Q: The target is a DUF192 domain-containing protein, with this sequence: MGGHPVQAEYAATPEALREGLMHRTALAADAGMLFELGEPDIHCFWMKNTLIPLSIAFIGRDGRIVDIQDMQPRSLEPHCPTAPATQALEMNQGWFARAGVRAGDRVTR

The starting binder is a nanobody, with this sequence: QLQLVESGGGLVQAGGSMRLSCAASRNIVDYVVGWHRQAPGKQRELVAKIFLEKTIYADSVKGRFTISRDNTKNTVYLQMNSLKVEDTAVYYCAASEPSINVDYWGQGTQVTVSS

In silico complex, binder last:
């Protein structure tokens, strides 16, 4: 991701997707979670049970970031991508900005 | 298990209005609920979604359709105004929990717009 290694946990089962990063009290600086959302759609997220501030990057079918949103802990504010996404990556809030990663960037392994 | 039942479809003249209802078998406050439609020979497409206070519309229906919900009745509505022949399709209600891709689908209700 923008030349920075990311240590992402992978969530693809309904149980893992539902749990997400709930109840975590900290993440290591480059740790995060990659959500496999399947078909391109407007997949909305929230921070209802999430205790740390995160940023989310929504990733389209073409592997490019659709948009990046900051999310506040314990918030019920809906976070929906501006265009259909197939994956989402959650990192510590501010990580994408510090890494120079923005909408339109290609996500590479 | 969540069950969704659509109602309100039928025949309507172009320029007319129609309201679809999607009744859920349990509380759906925490669900992302939406309407999709499929015309003959076409792929199913998103029409509208509602999650909490956020609403999202396909460009083809913006300004004409309004999605809303009544949490006391576990029901989501699609108000369709200024209907066009192109709006003819089977309309499906779908719901999912936030952050997951497991959808529950209704059986669909036919909407036919005649000129």
């Amino acid at each position: 991701m923008g030349g920075h290694p990311v240590q992402a946990e992978y969530a693809a089962t309904p149980e893992a997707l539902r749990e997400g990063l709930m109840h975590r009290t900290a993440l290591a600086a480059d740790a995060g979670m990659l959500f496999e959302l399947g078909e391109p759609d407007i997949h909305c997220f929230w921070m209802k049970n999430t205790l740390i501030p995160l940023s989310i990057a929504f990733i389209g079918r073409d592997g490019r970031i659709v948009d990046i949103q900051d999310m506040q802990p314990r918030s019920l504010e809906p976070h929906c991508p501006t265009a259909p996404a197939t994956q989402a990556l959650e990192m510590n809030q501010g990580w994408f900005a510090r890494a120079g990663v923005r909408a339109g960037d290609r996500v590479t392994r | 298990q969540l069950q969704l039942v659509e109602s309100g479809g039928g025949l309507v003249q172009a320029g007319g209005s129609m309201r679809l209802s999607c009744a859920a078998s349990r509380n759906i406050v925490d669900y992302v609920v939406g309407w999709h439609r499929q015309a003959p020979g076409k792929q199913r497409e998103l029409v509208a979604k509602i999650f909490l206070e956020k609403t999202i519309y396909a460009d083809s229906v913006k300004g004409r359709f309004t999605i809303s919900r009544d949490n006391t009745k576990n029901t989501v509505y699609l108000q369709m105004n200024s209907l066009k022949v192109e709006d003819t399709a089977v309309y499906y209600c779908a719901a999912s929990e936030p952050s997951i891709n497991v959808d529950y689908w209704g059986q669909g209700t036919q909407v036919t717009v005649s000129s």

Where do they meet?

A: The site takes in the target's helical P14, L17 and R18, a loop stretch from D41 to K48, and loop residues L76, P78 and C80. The nanobody's CDR1 lies by target W46 and K48, CDR2 spans from D41 to the P78 region, and CDR3 reaches the helical residues. Numbering is sequential along each chain, not an antibody scheme. All structures and binding outcomes here are predictions from modelling, not measurements.

Q: How should the binder replacements E97W and N101Y compare with the start?

A: Binding is likely impaired, so the start remains the current lead. Binder E97 forms a salt bridge with target R18, and N101 hydrogen-bonds to the backbone of target L37. The variant cannot be placed reliably. Losing the charge pair is a plausible cost, but this step cannot separate the replacements.

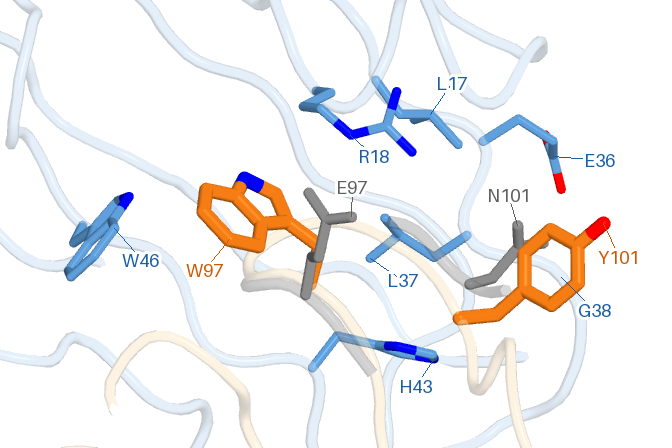
E97W and N101Y near target R18 and L37, with old side chains gray, new ones orange and target residues blue. Each close-up shows one of several predicted models, with close polar atoms joined by dashes; the text follows the consensus of the predictions, so the two can differ.

Q: Would you expect D30E with V102T to destabilise the complex?

A: No, it is likely stabilised greatly, and both enter the current lead. Binder E30 keeps the packing on target W46 and the salt bridge with K48, while T102 gives up valine's contact with target P14. Binder S99 gains a hydrogen bond to the target's L17 backbone and contact with F35. The longer acid may reach better, or CDR3 may settle differently; neither replacement can take sole credit.

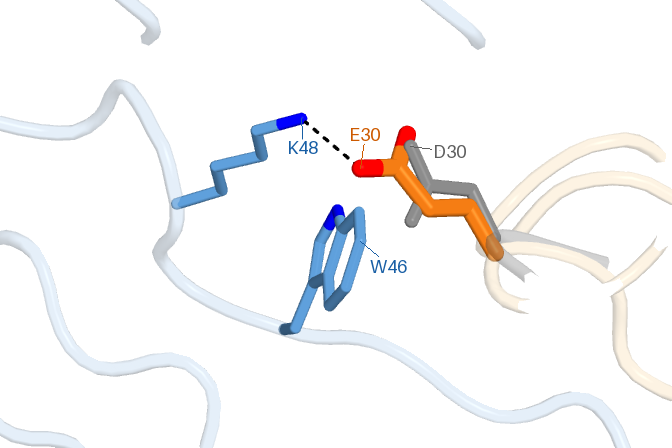
D30E beside target W46 and K48.

Q: What's the binding verdict on F51Y with K54S?

A: Unfavorable: much weaker predicted binding, so neither is kept. Binder F51 rests against target C44, W46 and P78, and binder K54 also leans on P78. An added hydroxyl may suit that nonpolar patch poorly, and serine may be too short, but the variant's position is too uncertain to tell.

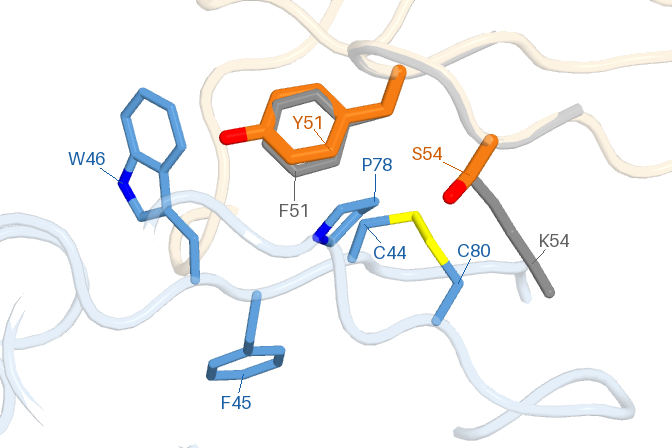
F51Y and K54S, laid onto the earlier design's pose, near target C44, W46 and P78.

Q: What is expected of E30L with F51V, relative to the current lead?

A: Binding is likely much impaired, and the pair is dropped. No dependable pose emerges. Leucine cannot reproduce the salt bridge to target K48, and valine probably covers less of target C44, W46 and P78 than the ring does.

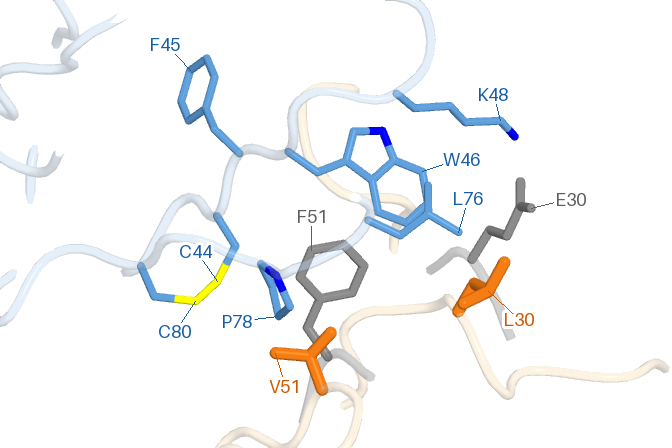
E30L and F51V near target C44, W46, K48 and P78.

Q: Would E53Y destabilise the complex?

A: No, stability likely stays about the same, and the current lead keeps E53. Both side chains lie against target P78. Tyrosine adds a hydrogen bond to target E77, which may merely replace bonds to water.

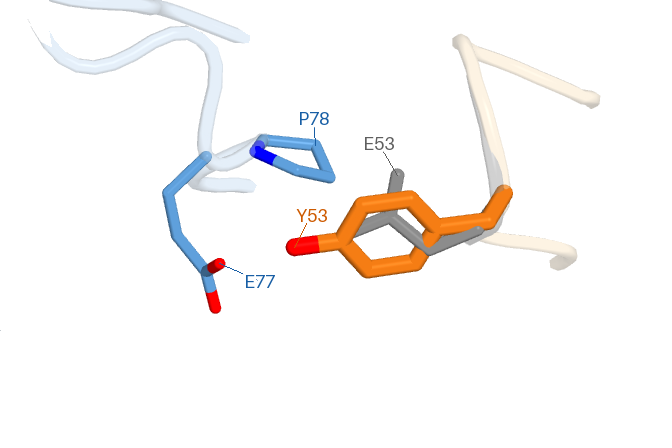
E53Y beside target E77 and P78.

Q: What's the verdict on F51L?

A: Unfavorable: weaker predicted binding, so F51 stays. Leucine retains target W46 and P78 but misses C44. Binder K54 picks up target C80, yet binder S99 loses its links to target L17 and F35, suggesting that the cost extends into CDR3.

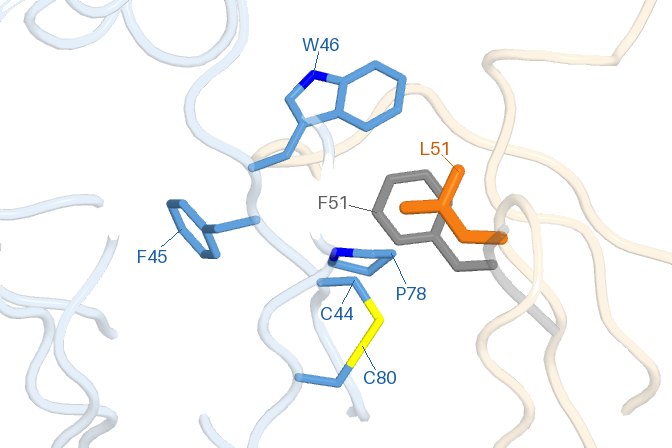
F51L among target C44, W46 and P78.

Q: How should P98Y with I100D compare with the current lead?

A: Binding is likely far poorer, and both are discarded. Binder P98 sits on target W46, and I100 against target L17 and R18. The variant has no trustworthy placement. Removing proline may loosen the loop, and aspartate may be costly to bury, even near an arginine.

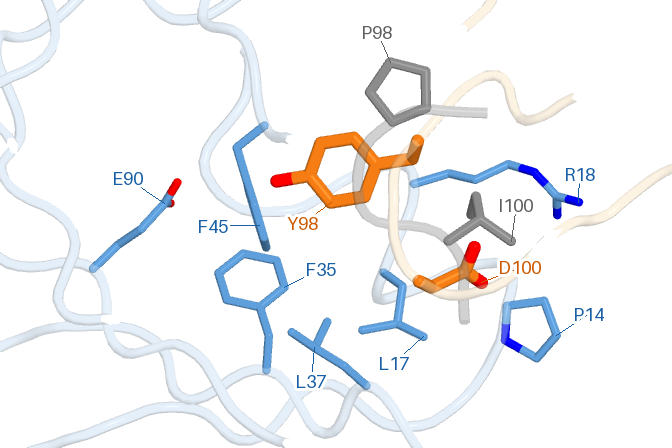
P98Y and I100D near target L17, R18 and F45.

Q: Would N101Y alone destabilise the complex?

A: No, predicted stability is about unchanged, and N101 stays. Tyrosine keeps contact with target L17 but loses L37 and the hydrogen bond to the E36 backbone. In possible compensation, binder E97 gains packing on target R18, and binder D103 no longer sits near the like-charged target D41. This points toward E97W as the trouble in the first step, though the background differs.

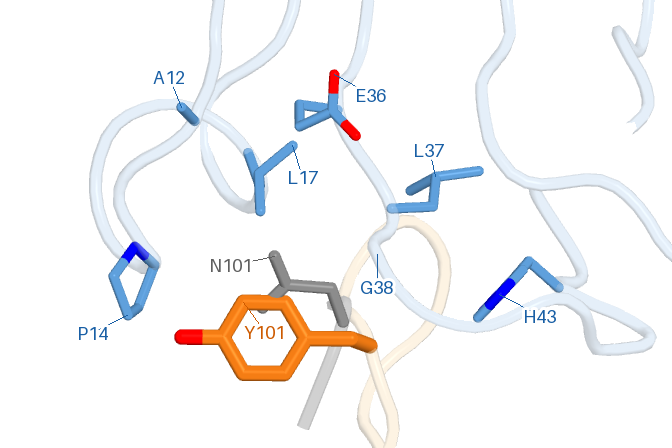
N101Y near target L17, E36 and L37.

Q: What's the binding verdict on L52F with I56M?

A: Unfavorable: binding is modelled as weaker, so neither carries forward. Binder F52 still meets target W46 and L76 but loses P78, while M56 keeps target I42 but loses C80. Shape seems to matter here, since both new side chains are still hydrophobic.

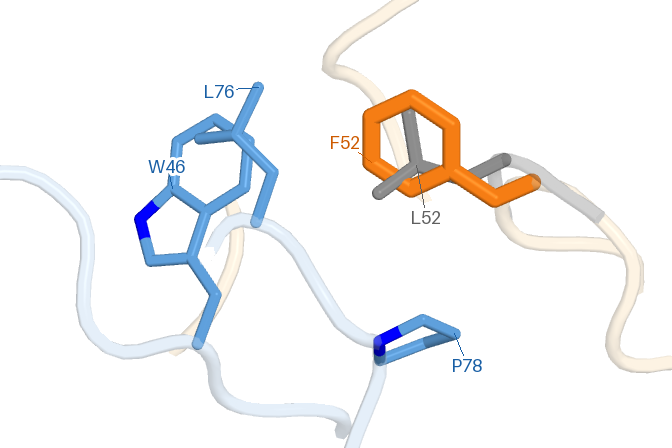
L52F beside target W46, L76 and P78.

Q: What outcome do you expect from I100V?

A: Binding is likely improved, and V100 joins the current lead. Isoleucine touches target L17 and R18, whereas valine touches P14 and R18, and binder E97 now packs against R18 too. The smaller branched side chain may let CDR3 fit more closely against the helix.

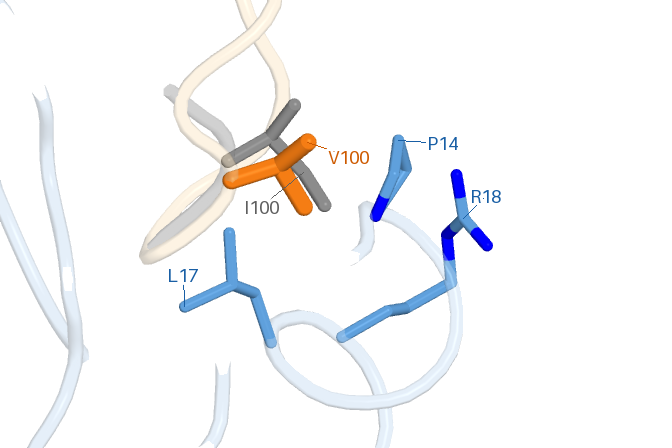
I100V beside target P14, L17 and R18.

Q: Would you expect E30I to destabilise the complex?

A: Yes, it is likely destabilised severely, so E30 stays. Isoleucine preserves the packing on target W46 but cannot pair with K48. As a lone replacement, it is good evidence that the salt bridge matters.

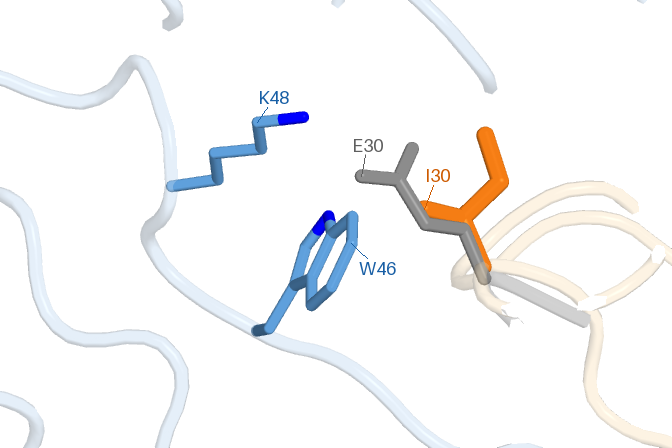
E30I beside target W46 and K48.

Q: What's the verdict on E30R with E97R?

A: Unfavorable: far weaker expected binding, and the current lead stands. These binder glutamates pair with target K48 and R18, respectively. The modelling settles on no clear arrangement, but arginines would presumably turn both attractions into repulsions.

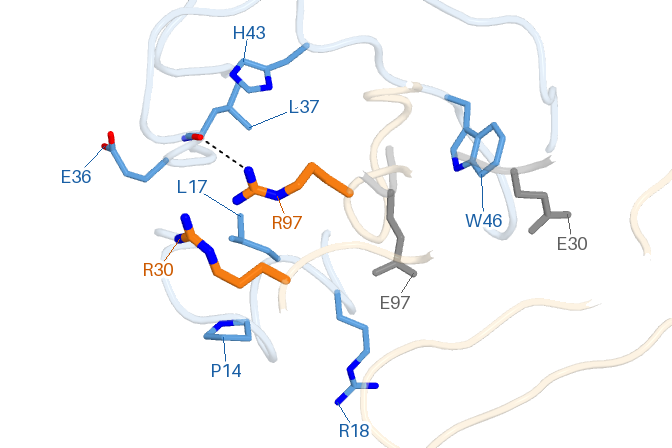
E30R and E97R with target R18, H43 and W46.

Q: How should K54V with S99V fare against the current lead?

A: Binding is likely much impaired, so both are left out. Binder K54 touches target P78. Binder S99 nestles against target F35 and F45 and hydrogen-bonds to the backbones of L17 and C44. Valine lacks the hydroxyl and may crowd that spot, although the variant's pose is unresolved and either replacement could contribute.

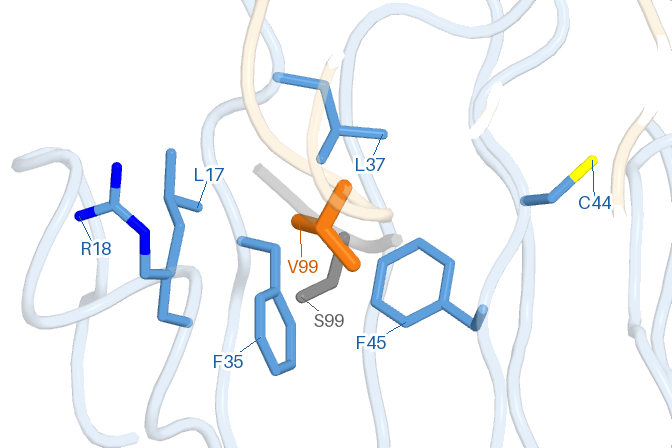
S99V among target L17, F35, C44 and F45.

Q: Would D103Y destabilise the complex?

A: No, it is likely stabilised, and Y103 enters the current lead. Aspartate puts a negative charge near target D41. Tyrosine instead hydrogen-bonds to target D41 and H43 and rests on H43, apparently exchanging repulsion for attraction.

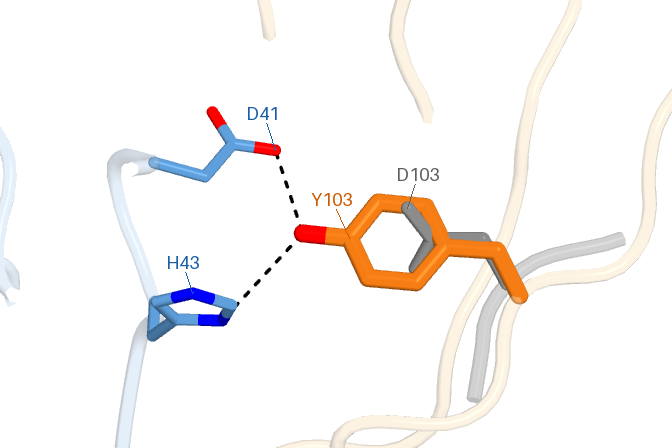
D103Y beside target D41 and H43.

Q: What's the binding verdict on E30M with Y103H?

A: Unfavorable: weaker predicted binding, so neither is adopted. Methionine stays on target W46 without the bridge to K48. Histidine only grazes target D41 and loses tyrosine's hydrogen bonds and H43 packing. Both losses may count.

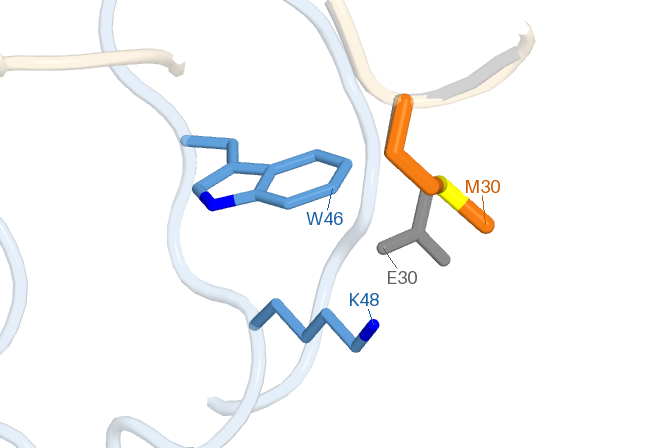
E30M beside target W46 and K48.

Q: What is the expected outcome of K49F?

A: Binding is likely impaired sharply, and K49 stays. Lysine forms a salt bridge with target D41 and a hydrogen bond to the I42 backbone. Phenylalanine touches both residues but supplies neither interaction, so packing seems a poor substitute here.

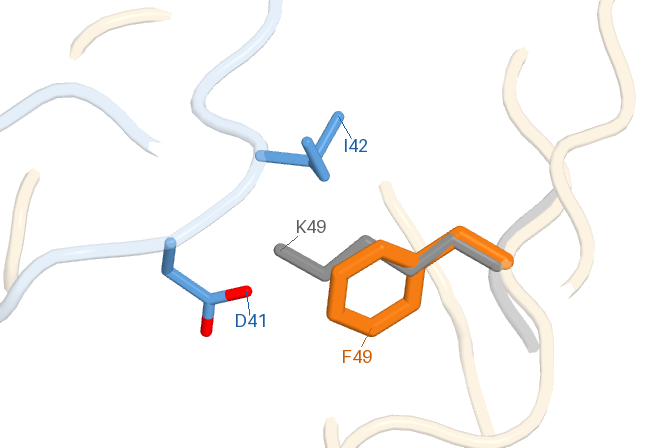
K49F beside target D41 and I42.

Q: Would E30T with K49L destabilise the complex?

A: Yes, the predicted loss is large, and the current lead is unchanged. The variant's contacts cannot be read with confidence, but it lacks the charges that pair with target K48 and D41. That agrees with the separate E30I and K49F steps.

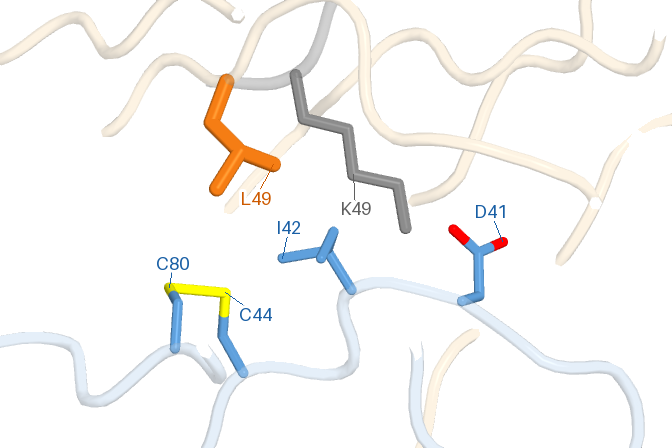
K49L near target D41 and I42.

Q: What's the verdict on F51L in the current lead, which now has V100 and Y103?

A: Indifferent: no real change in predicted binding, and F51 stays. Leucine again keeps target W46 and P78 and loses C44, while binder K54 gains target C80. This time binder V32 also loses target C44, but binder S99 keeps its contacts, which may explain why the earlier penalty is absent.

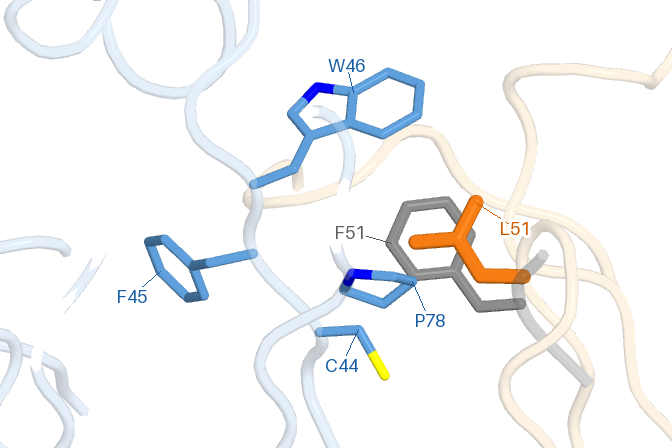
F51L near target C44, F45, W46 and P78.

Q: Which design comes out best overall?

A: The one carrying D30E, I100V, V102T and D103Y, which has a confidently modelled interface and is predicted to bind far better than the start. Its sequence is: QLQLVESGGGLVQAGGSMRLSCAASRNIVEYVVGWHRQAPGKQRELVAKIFLEKTIYADSVKGRFTISRDNTKNTVYLQMNSLKVEDTAVYYCAASEPSVNTYYWGQGTQVTVSS

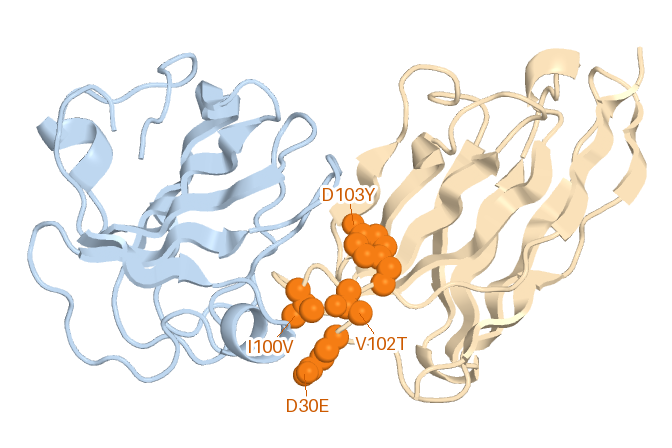
The whole final complex, with the target pale blue, the binder pale orange and side chains that differ from the start as orange spheres.

Q: What does this target want from a binder?

A: The predictions favor matched charges around a closely fitted hydrophobic patch. On the binder, that means glutamate at 30 for target K48 and lysine at 49 for target D41. Glutamate at 97 probably serves target R18 likewise, though it is never replaced alone. At 103, they favor tyrosine over an acid, to engage target D41 and H43.

For packing, they favor binder F51, L52 and I56 over the target surface formed by I42, C44, W46, L76, P78 and C80, with leucine at 51 tolerated in only one background. In CDR3, they favor compact valine at 100 against the helix. Binder P98 and S99 look worth keeping, as does T102, on the weaker evidence of paired replacements.

They disfavor removing or reversing the salt-bridging charges, even when a hydrophobic substitute still touches the target. Nor does an extra hydrogen bond guarantee a predicted gain, as tyrosine at binder position 53 shows.